Researcher: The surface this antibody Fv covers is largely helical, with charged side chains beside hydrophobic patches and loops. It belongs to an ArsR-family transcriptional regulator from Micrococcales.

The target sequence is: MKDELPTGLVLSDVKAELFKSMGHPVRIQVLEMLADGPVAVSRLRDDTGLEPSNLSQHLGVLRRQRLVIPSRQDGRLFYELSCPEVSSLLLSARSLLGTVLQSTRLTLKSVDVPAKEAVGH

The starting design is: VH: QVQLQQSGPRLVRPSQTLSLTCAISGDSDIFGYYSWSWIRQSPSRGLEWLGRTFSWDPSLNKYAVSVESRITVNPDTSRNQFTLQLNSVTPEDTALYYCARIDYASFGRPRKFYWGQGTLVTVSS VL: QSALTQPASVSGSPGQSITISCTGTSSDMGDDSDVHWYQQHPDKAPKVLLYEVSIRASGVSSRFSGSKSGNTASLTISGLQAEDQADYHCQSTTSNNRRVFGGGTKLTVL

Folding the sequences together gives this model.
Amino acid sequence: MKDELPTGLVLSDVKAELFKSMGHPVRIQVLEMLADGPVAVSRLRDDTGLEPSNLSQHLGVLRRQRLVIPSRQDGRLFYELSCPEVSSLLLSARSLLGTVLQSTRLTLKSVDVPAKEAVGH
Amino acid sequence: QVQLQQSGPRLVRPSQTLSLTCAISGDSDIFGYYSWSWIRQSPSRGLEWLGRTFSWDPSLNKYAVSVESRITVNPDTSRNQFTLQLNSVTPEDTALYYCARIDYASFGRPRKFYWGQGTLVTVSS
Amino acid sequence: QSALTQPASVSGSPGQSITISCTGTSSDMGDDSDVHWYQQHPDKAPKVLLYEVSIRASGVSSRFSGSKSGNTASLTISGLQAEDQADYHCQSTTSNNRRVFGGGTKLTVL
Repeated sequence: MKDELPTGLVLSDVKAELFKSMGHPVRIQVLEMLADGPVAVSRLRDDTGLEPSNLSQHLGVLRRQRLVIPSRQDGRLFYELSCPEVSSLLLSARSLLGTVLQSTRLTLKSVDVPAKEAVGH
Repeated sequence: QVQLQQSGPRLVRPSQTLSLTCAISGDSDIFGYYSWSWIRQSPSRGLEWLGRTFSWDPSLNKYAVSVESRITVNPDTSRNQFTLQLNSVTPEDTALYYCARIDYASFGRPRKFYWGQGTLVTVSS
Repeated sequence: QSALTQPASVSGSPGQSITISCTGTSSDMGDDSDVHWYQQHPDKAPKVLLYEVSIRASGVSSRFSGSKSGNTASLTISGLQAEDQADYHCQSTTSNNRRVFGGGTKLTVL
């Protein structure tokens, strides 16, 4: 987009809204399933186990934030990521979680665990 | 490299509970999405899907209508295993029982399908 | 009894193409149902050939192809070979997120 953000928008609010739209386990799962190209809605439903109306609601949230794009091919409805940056963001989040979990494990290992109910034995 | 190993009794008496376990080895992806299924096969009914559970949300579990009142499926990710309990069995539950797993595709990781070796269970007195 | 209808048997000669059909109701095999195909040799577990109608599982020959029109899915095996002699099963995900199998088809290579 060649234009700057519309008048009155605060960039931190825009970023927050983007993360809120992604911030549900189902929506993260759907985005990750779309990382390698378009996927039929029937396959998304089968792979998530969700009822059609529930999946449609989550896809609506993602579509309104322009994270996914619907298309029809031979009468079937498909979704795909709007741009490759969506996939890159999710991969970065996965890498960050790997680091955080590794750090948390090391911290827990260095702390002595108090003996619980040792007096009772 | 994922492998499924089944265990459980081969003979069960009518009215008892059939209990089968499926152990998985070689799985190291803590961020993966996968599902577990039990399927059985008999000469008279062919293949019959019994149920599916999802690794991320057990509230999404579904069971075949024919067994839903009698079936319990318990994934145990801490032990890398998945169990089937089928209550109040009859001779019509005699079948070859399979466990199966689907690893769902994401981030260039392809969809993969795994089946256990099968366990023939006979229900008779 | 099976929710999906398959022919009980099909035969063909080496090098020919054959097609196995799988038909169900709209709730079992409608527009929103995914279809999987399995090959099963005697005394072995089923092996996935195709998923989502036409996507080949890893290591499956391009001789196997799939399609779906209306409430009928089809598995086509081209260039028939002796090792293709097996049982073939279709499975769909129903509109209520359950799965159902067809009755199975025995393929004989003549």

How should I read the outcomes?

Modeller: Structures and outcomes alike are computed, so they describe predicted interface quality without experimental support. Each step is compared with the incumbent, the best design so far. Antibody residues are marked heavy or light and numbered sequentially along each chain.

Researcher: I would like to learn whether heavy R111→Y with light D34→S is expected to keep, gain or lose binding.

Modeller: Likely to lose it heavily, so the starting design stays. Heavy R111 in CDR-H3 forms a salt bridge with target D47, and light D34 in CDR-L1 pairs with target R76 while hydrogen-bonding to target S42 and the R43 backbone. Each also sits near a like charge, yet neutralizing both leaves no reliable placement on the target. Either substitution could be responsible.

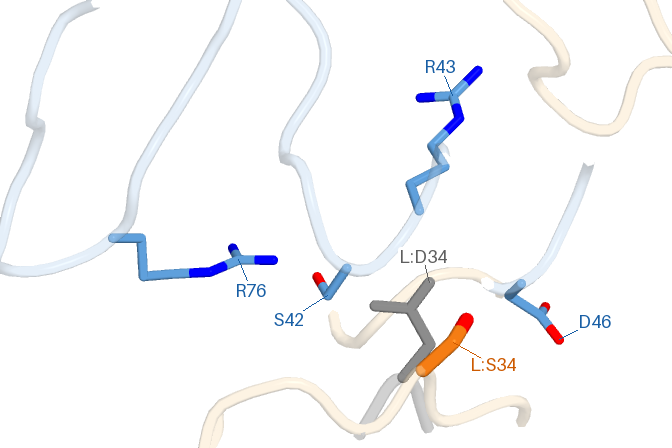
Light D34→S is overlaid on the earlier pose near target S42, R43, D46 and R76, with the old side chain gray, the new one orange and target residues blue. Here and below, any dashes link polar atoms that lie close in one sampled model; the discussion ignores those that don't recur across predictions.

Researcher: Would heavy F31→N with heavy S106→P hurt how this binder sticks?

Modeller: Yes, it's predicted to hurt badly, and both are dropped. Heavy F31 in CDR-H1 lies against target R94, L97 and L101, while heavy S106 in CDR-H3 only grazes the surface. The variant has no convincing docked arrangement. Polar asparagine may suit those leucines poorly, and proline may distort the loop.

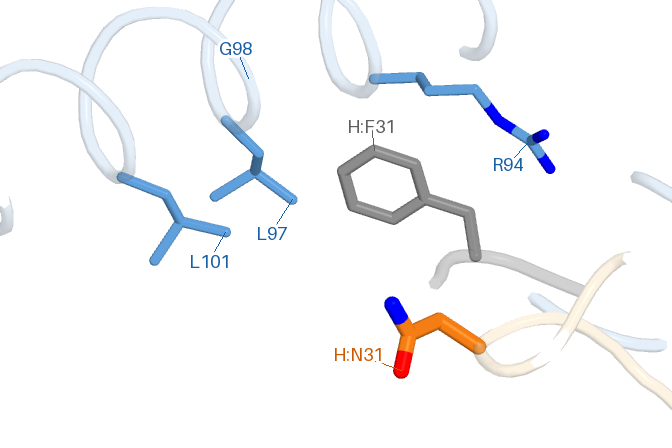
Heavy F31→N is overlaid on the earlier pose near target R94, L97 and L101.

Researcher: Hypothetically, would light E52→A with light I55→E make binding worse or better?

Modeller: Far worse, by prediction, so neither stays. In CDR-L2, light E52 forms salt bridges with target R43 and R76, and light I55 brushes target R43. No dependable complex emerges, suggesting that an acid moved along the loop cannot replace the original pairing.

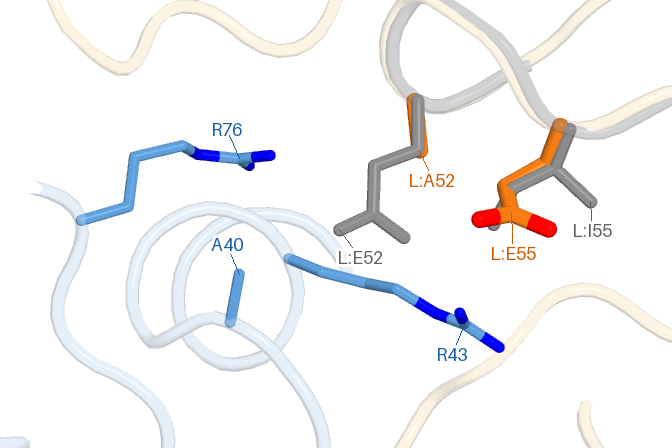
Light E52→A and I55→E are overlaid on the earlier pose near target A40, R43 and R76.

Researcher: Is heavy F31→L with heavy S106→V expected to increase affinity?

Modeller: Yes, an increase is expected, and this becomes the incumbent. Heavy L31 rests against target T107, L108 and V111, a different patch from the phenylalanine's, plausibly suited to a branched hydrophobic side chain. Heavy V106 only skims target D36. Elsewhere, heavy Y33 gains packing with target E32, and light Y51 with target R43. The credit belongs to the pair.

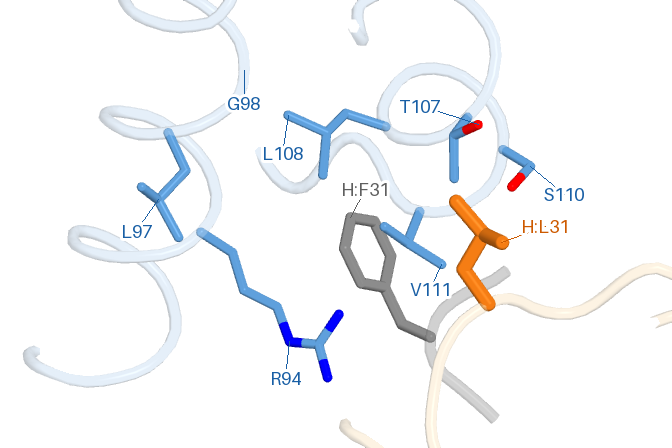
Heavy F31→L is shown with target R94, L97, T107, L108 and V111.

Researcher: Should I expect heavy R52→N with light S95→W to keep, gain or lose binding?

Modeller: Expect a large loss, leaving the incumbent unchanged. Heavy R52 in CDR-H2 holds target D46 by a salt bridge and a hydrogen bond to its backbone, and asparagine lacks that charge and reach. Light S95 in CDR-L3 hardly meets target R45. The variant's placement is uncertain, so the effect of tryptophan's bulk is unclear.

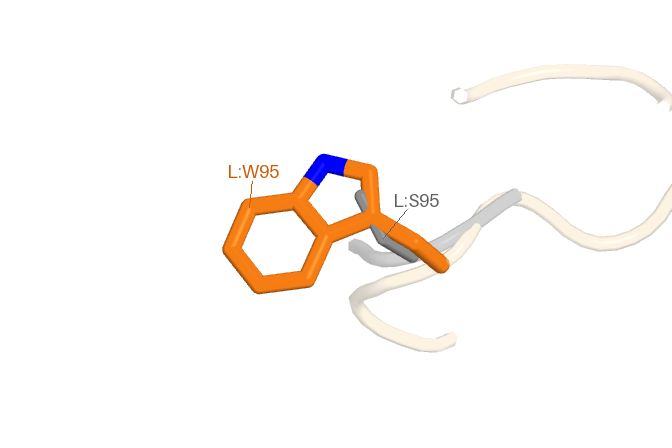
Light S95→W is shown with no target residue close enough to draw.

Researcher: Would heavy V106→N with heavy F107→I hurt binding?

Modeller: Yes, severely in the prediction, so both are discarded. Heavy F107 in CDR-H3 nestles among target E32, A35, L90, L91 and R94. Isoleucine keeps all but the last, and heavy N106 remains peripheral. Heavy W56 also loses its hydrogen bond to target Q29, and heavy Y104 its packing with target M33, suggesting a disturbance beyond the substituted positions.

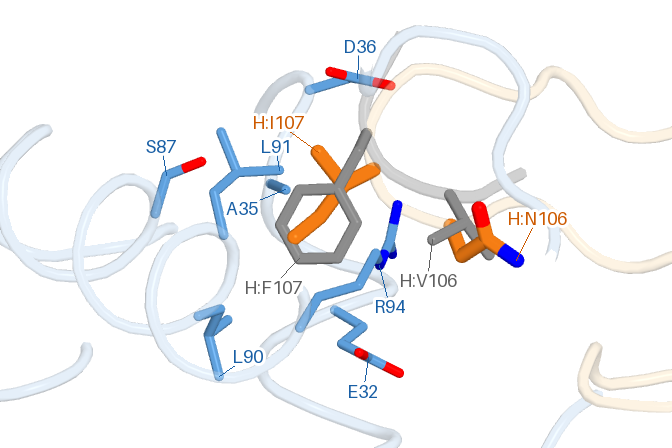
Heavy F107→I and V106→N are shown with target E32, A35, L90, L91 and R94.

Researcher: Would heavy L31→M with light T93→Y make binding worse or better?

Modeller: Much worse, as modelled, and neither is kept. Light T93 in CDR-L3 fits against target D46 and hydrogen-bonds to it, where tyrosine may be too large. Methionine might also fit target T107, L108 and V111 less well than heavy L31 does. Without a trustworthy complex, both explanations remain inferences.

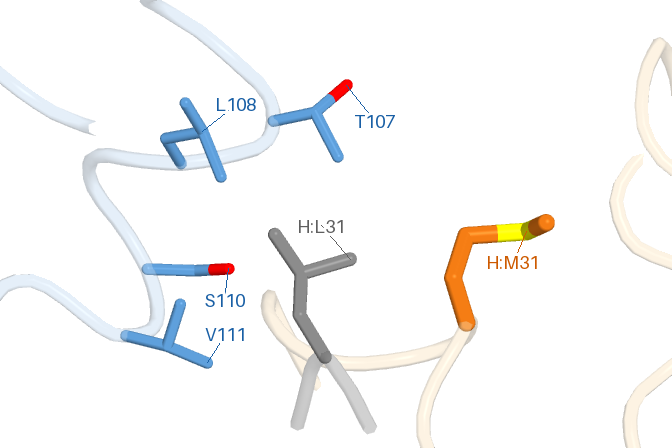
Heavy L31→M is overlaid on the earlier pose near target T107, L108 and V111.

Researcher: Is heavy W56→M with heavy F107→S expected to increase affinity?

Modeller: No, a large decrease is expected, and the incumbent holds. Heavy W56 in CDR-H2 hydrogen-bonds to target Q29 and covers target D47 and T48. Methionine cannot donate that bond, while serine offers little to the leucines beside heavy F107. Removing both rings may explain why the variant finds no clear binding position.

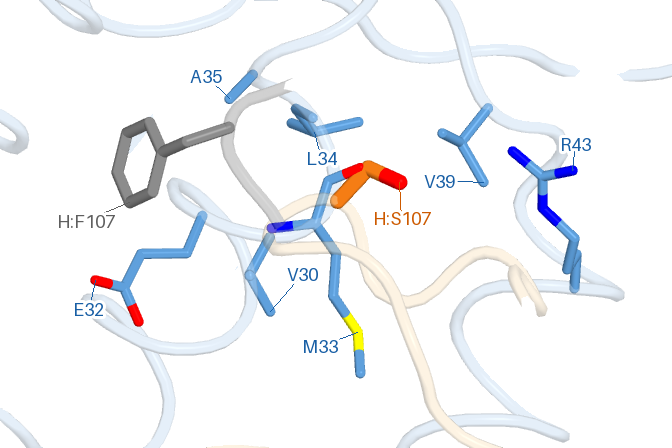
Heavy F107→S is overlaid on the earlier pose near target E32, M33 and A35.

Researcher: Is the variant with heavy R109→Q and light N97→E likely to keep, gain or lose binding?

Modeller: Likely to lose a great deal, so it is set aside. Heavy R109 in CDR-H3 makes only glancing contact, but light N97 in CDR-L3 hydrogen-bonds to target R45 and the backbone of target G49 and L50. Glutamate lacks asparagine's donor group, which may matter, although the new complex is too uncertain to show it.

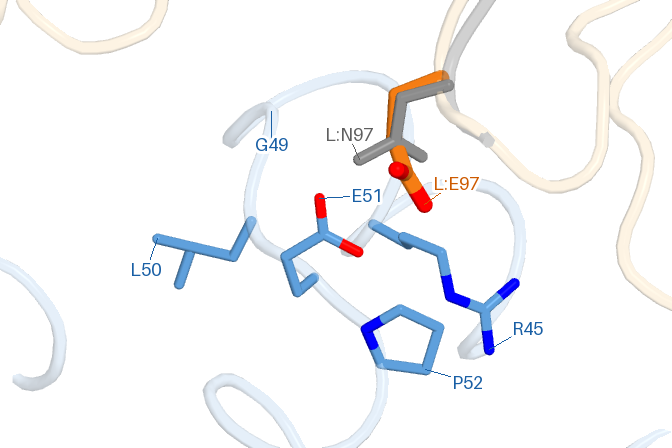
Light N97→E is shown with target R45, G49, L50 and E51.

Researcher: Would heavy F107→Y with light V53→I hurt how the binder sticks?

Modeller: No, it's predicted to help, and both join the incumbent. Heavy Y107 keeps a ring against target E32, L91 and R94, gives up target A35 and L90, and adds a hydrogen bond to target E32, a natural partner for a hydroxyl. In CDR-L2, light I53 reaches target R76, where the shorter valine has no lasting contact. Either could contribute.

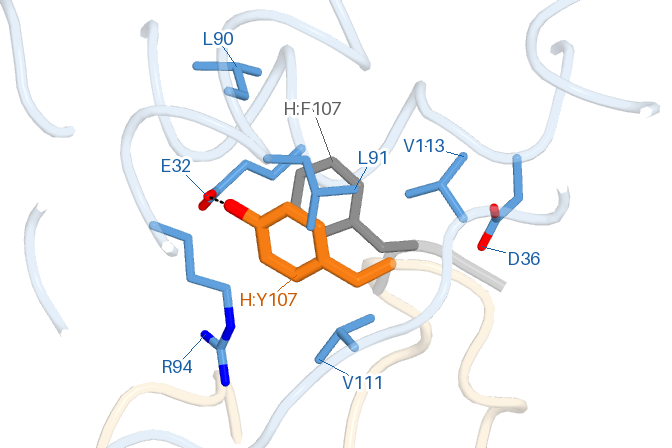
Heavy F107→Y is shown with target E32, L90, L91 and R94.

Researcher: Hypothetically, would heavy L60→K with heavy Y107→F make binding worse or better?

Modeller: Worse, in the prediction, so neither is adopted. Heavy K60 in CDR-H2 leans on target L50, as the leucine does. Heavy F107 regains target L90 but gives up the hydrogen bond to target E32, a plausible cost, though the lysine may share the blame.

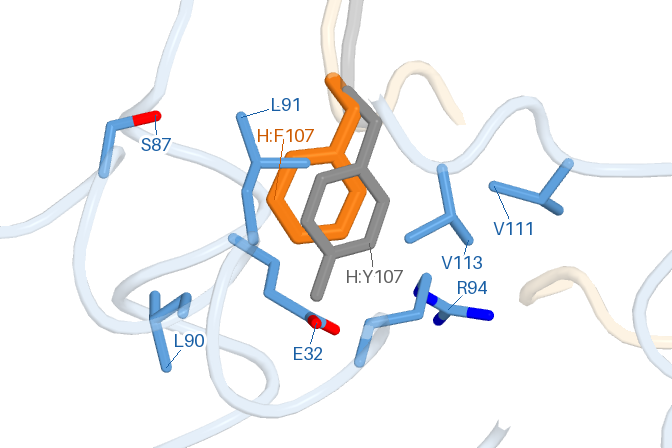
Heavy Y107→F is shown with target E32, L90, L91 and R94.

Researcher: Is heavy A105→H with light R99→Y expected to raise affinity?

Modeller: No, a steep fall is expected, and the incumbent remains. Light R99 in CDR-L3 forms a salt bridge with target D46 that tyrosine cannot reproduce. Heavy A105 in CDR-H3 just reaches target E32 and M33, where histidine might crowd. The variant yields no credible docking against which to check either idea.

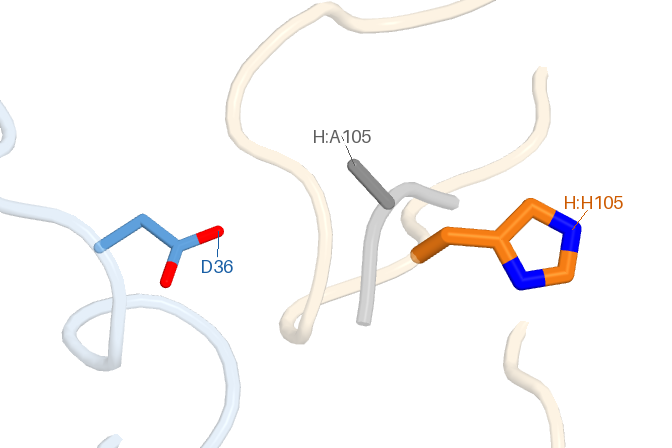
Heavy A105→H is shown with target D36.

Researcher: I would like to know whether heavy I30→T with heavy Y107→F should keep, gain or lose binding.

Modeller: Likely to lose binding, so both are dropped. Heavy position 30 in CDR-H1 has no persistent contact before or after. Heavy F107 picks up target A35, S87 and L90 and bonds through its backbone to target D36, but loses target R94 and the hydrogen bond to target E32. This reversal scores lower with different companions, which suggests the hydroxyl matters.

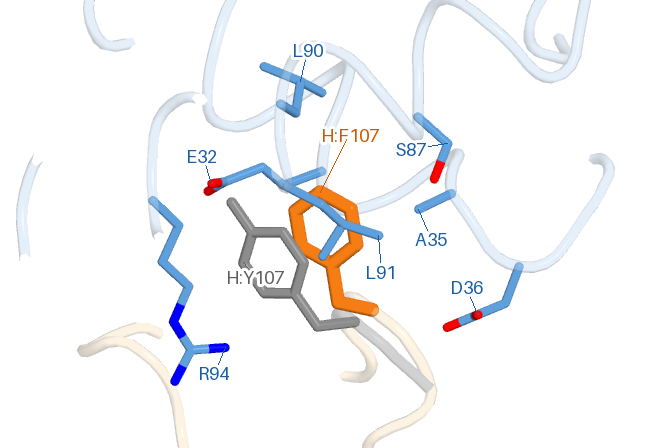
Heavy Y107→F is shown with target E32, A35, D36, S87 and L90.

Researcher: Would light D34→S with light S95→R hurt binding?

Modeller: No, it's expected to help, and both carry forward. In the incumbent, light D34 no longer pairs with target R76 and sits near the like-charged target D46. Serine presumably relieves that repulsion, fitting against target D46 and hydrogen-bonding to the backbone of target S42. Light R95 only brushes target R45 and P52. Light E52 trades its salt bridge with target R43 for a hydrogen bond to target S42, and light I55 settles against target R43. In hindsight, heavy R111→Y looks the likelier problem in the first step, though the backgrounds differ.

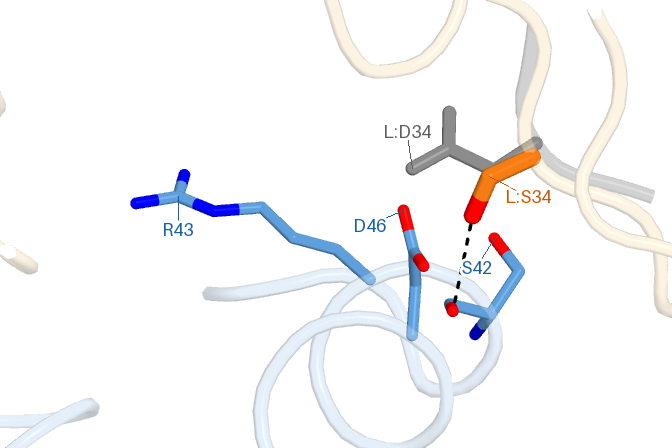
Light D34→S is shown with target S42, R43 and D46.

Researcher: Would heavy R52→I with light S34→Q make this binder worse or better?

Modeller: Far worse at binding, as computed, so neither stays. Heavy I52 loses the arginine's salt bridge and hydrogen bond with target D46. Light Q34 still bonds to target S42 and spreads onto target R43, but light E52, I55 and T93 each give up contact. Lost charge pairing and crowding by glutamine are both plausible causes.

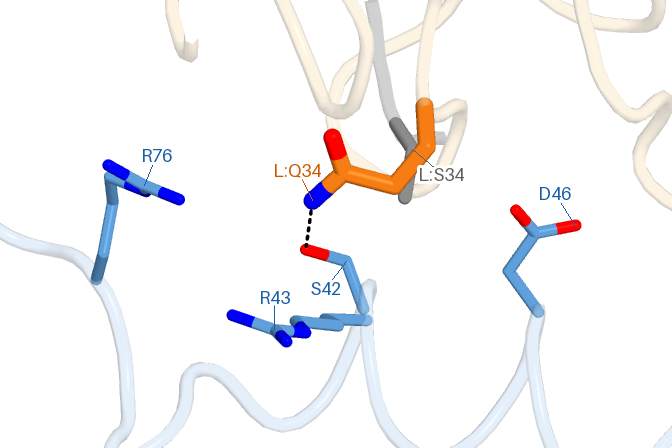
Light S34→Q is shown with target S42, R43, D46 and R76.

Researcher: Is heavy Y107→I with heavy R109→E expected to increase affinity?

Modeller: No, a large decrease is expected, and the incumbent stands. Heavy I107 lies against target E32, A35, L90 and L91 without tyrosine's hydrogen bond, and heavy Y104 again loses target M33. Heavy E109 removes a positive charge near target R94 but forms no stable pairing. An aromatic ring at heavy 107 may help position the loop.

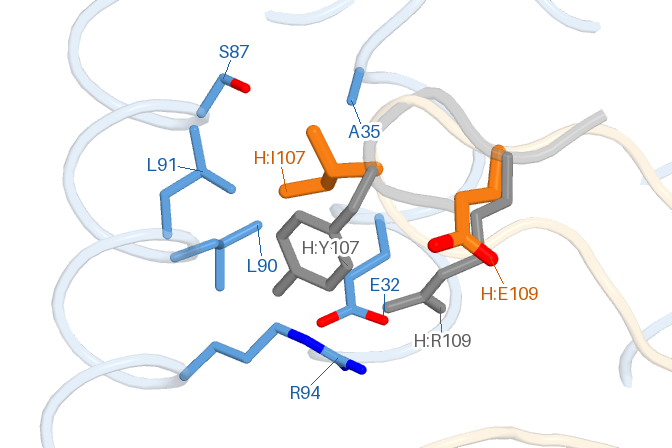
Heavy Y107→I and R109→E are shown with target E32, L90, L91 and R94.

Researcher: Is heavy Y104→W with heavy R109→K expected to keep, gain or lose binding?

Modeller: Likely to lose it heavily, so both are discarded. Heavy W104 in CDR-H3 retains target M33 and D47 and adds target Q29, while heavy K109 has no regular partner. Light H36 loses its hydrogen bond to target D46, and light I55 its packing with target R43. Perhaps the larger ring shifts how the light chain sits.

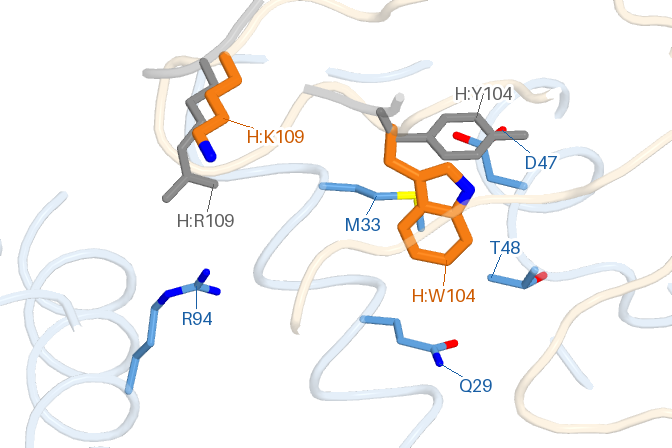
Heavy Y104→W and R109→K are shown with target Q29, M33, D47 and R94.

Researcher: Which design is best overall?

Modeller: The incumbent carrying heavy F31→L, S106→V and F107→Y with light D34→S, V53→I and S95→R. Its interface is confidently modelled, and its predicted binding is far better than the start's.

Its sequence is: VH: QVQLQQSGPRLVRPSQTLSLTCAISGDSDILGYYSWSWIRQSPSRGLEWLGRTFSWDPSLNKYAVSVESRITVNPDTSRNQFTLQLNSVTPEDTALYYCARIDYAVYGRPRKFYWGQGTLVTVSS VL: QSALTQPASVSGSPGQSITISCTGTSSDMGDDSSVHWYQQHPDKAPKVLLYEISIRASGVSSRFSGSKSGNTASLTISGLQAEDQADYHCQSTTRNNRRVFGGGTKLTVL

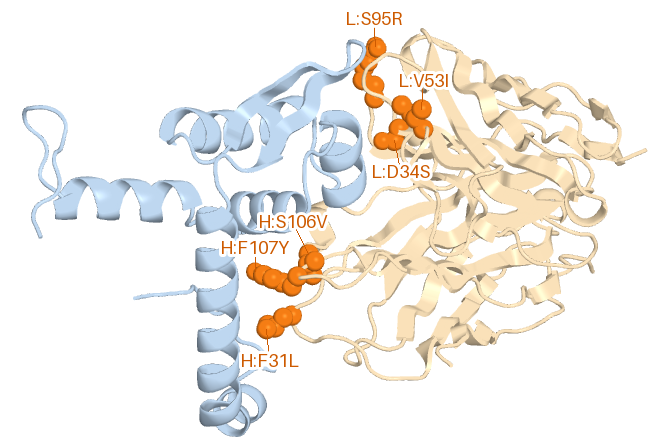
The whole final complex shows the target in pale blue and the binder in pale orange, with side chains that differ from the start as orange spheres.

Researcher: What does this target want from a binder?

Modeller: Substitutions come in pairs here, so preferences at single positions are inferred. Around target D46, the predictions favor positive charges and compact polar groups: arginines at heavy 52 and light 99, threonine at light 93 and serine at light 34. Nearby, they favor keeping heavy R111 for target D47, an acid at light 52 for target R76, and the amide of light N97 for the backbone of target G49 and L50.

Along the helix bearing target Q29, E32 and M33, they favor the aromatic heavy W56, Y104 and Y107, with the last hydrogen-bonding to target E32. Heavy L31 and V106 are favored together, although the final contacts do not explain the leucine's role. The predictions argue against removing the arginines facing target D46, enlarging its small neighbors on the light chain, or replacing the rings at heavy 56 and 107 with nonaromatic side chains.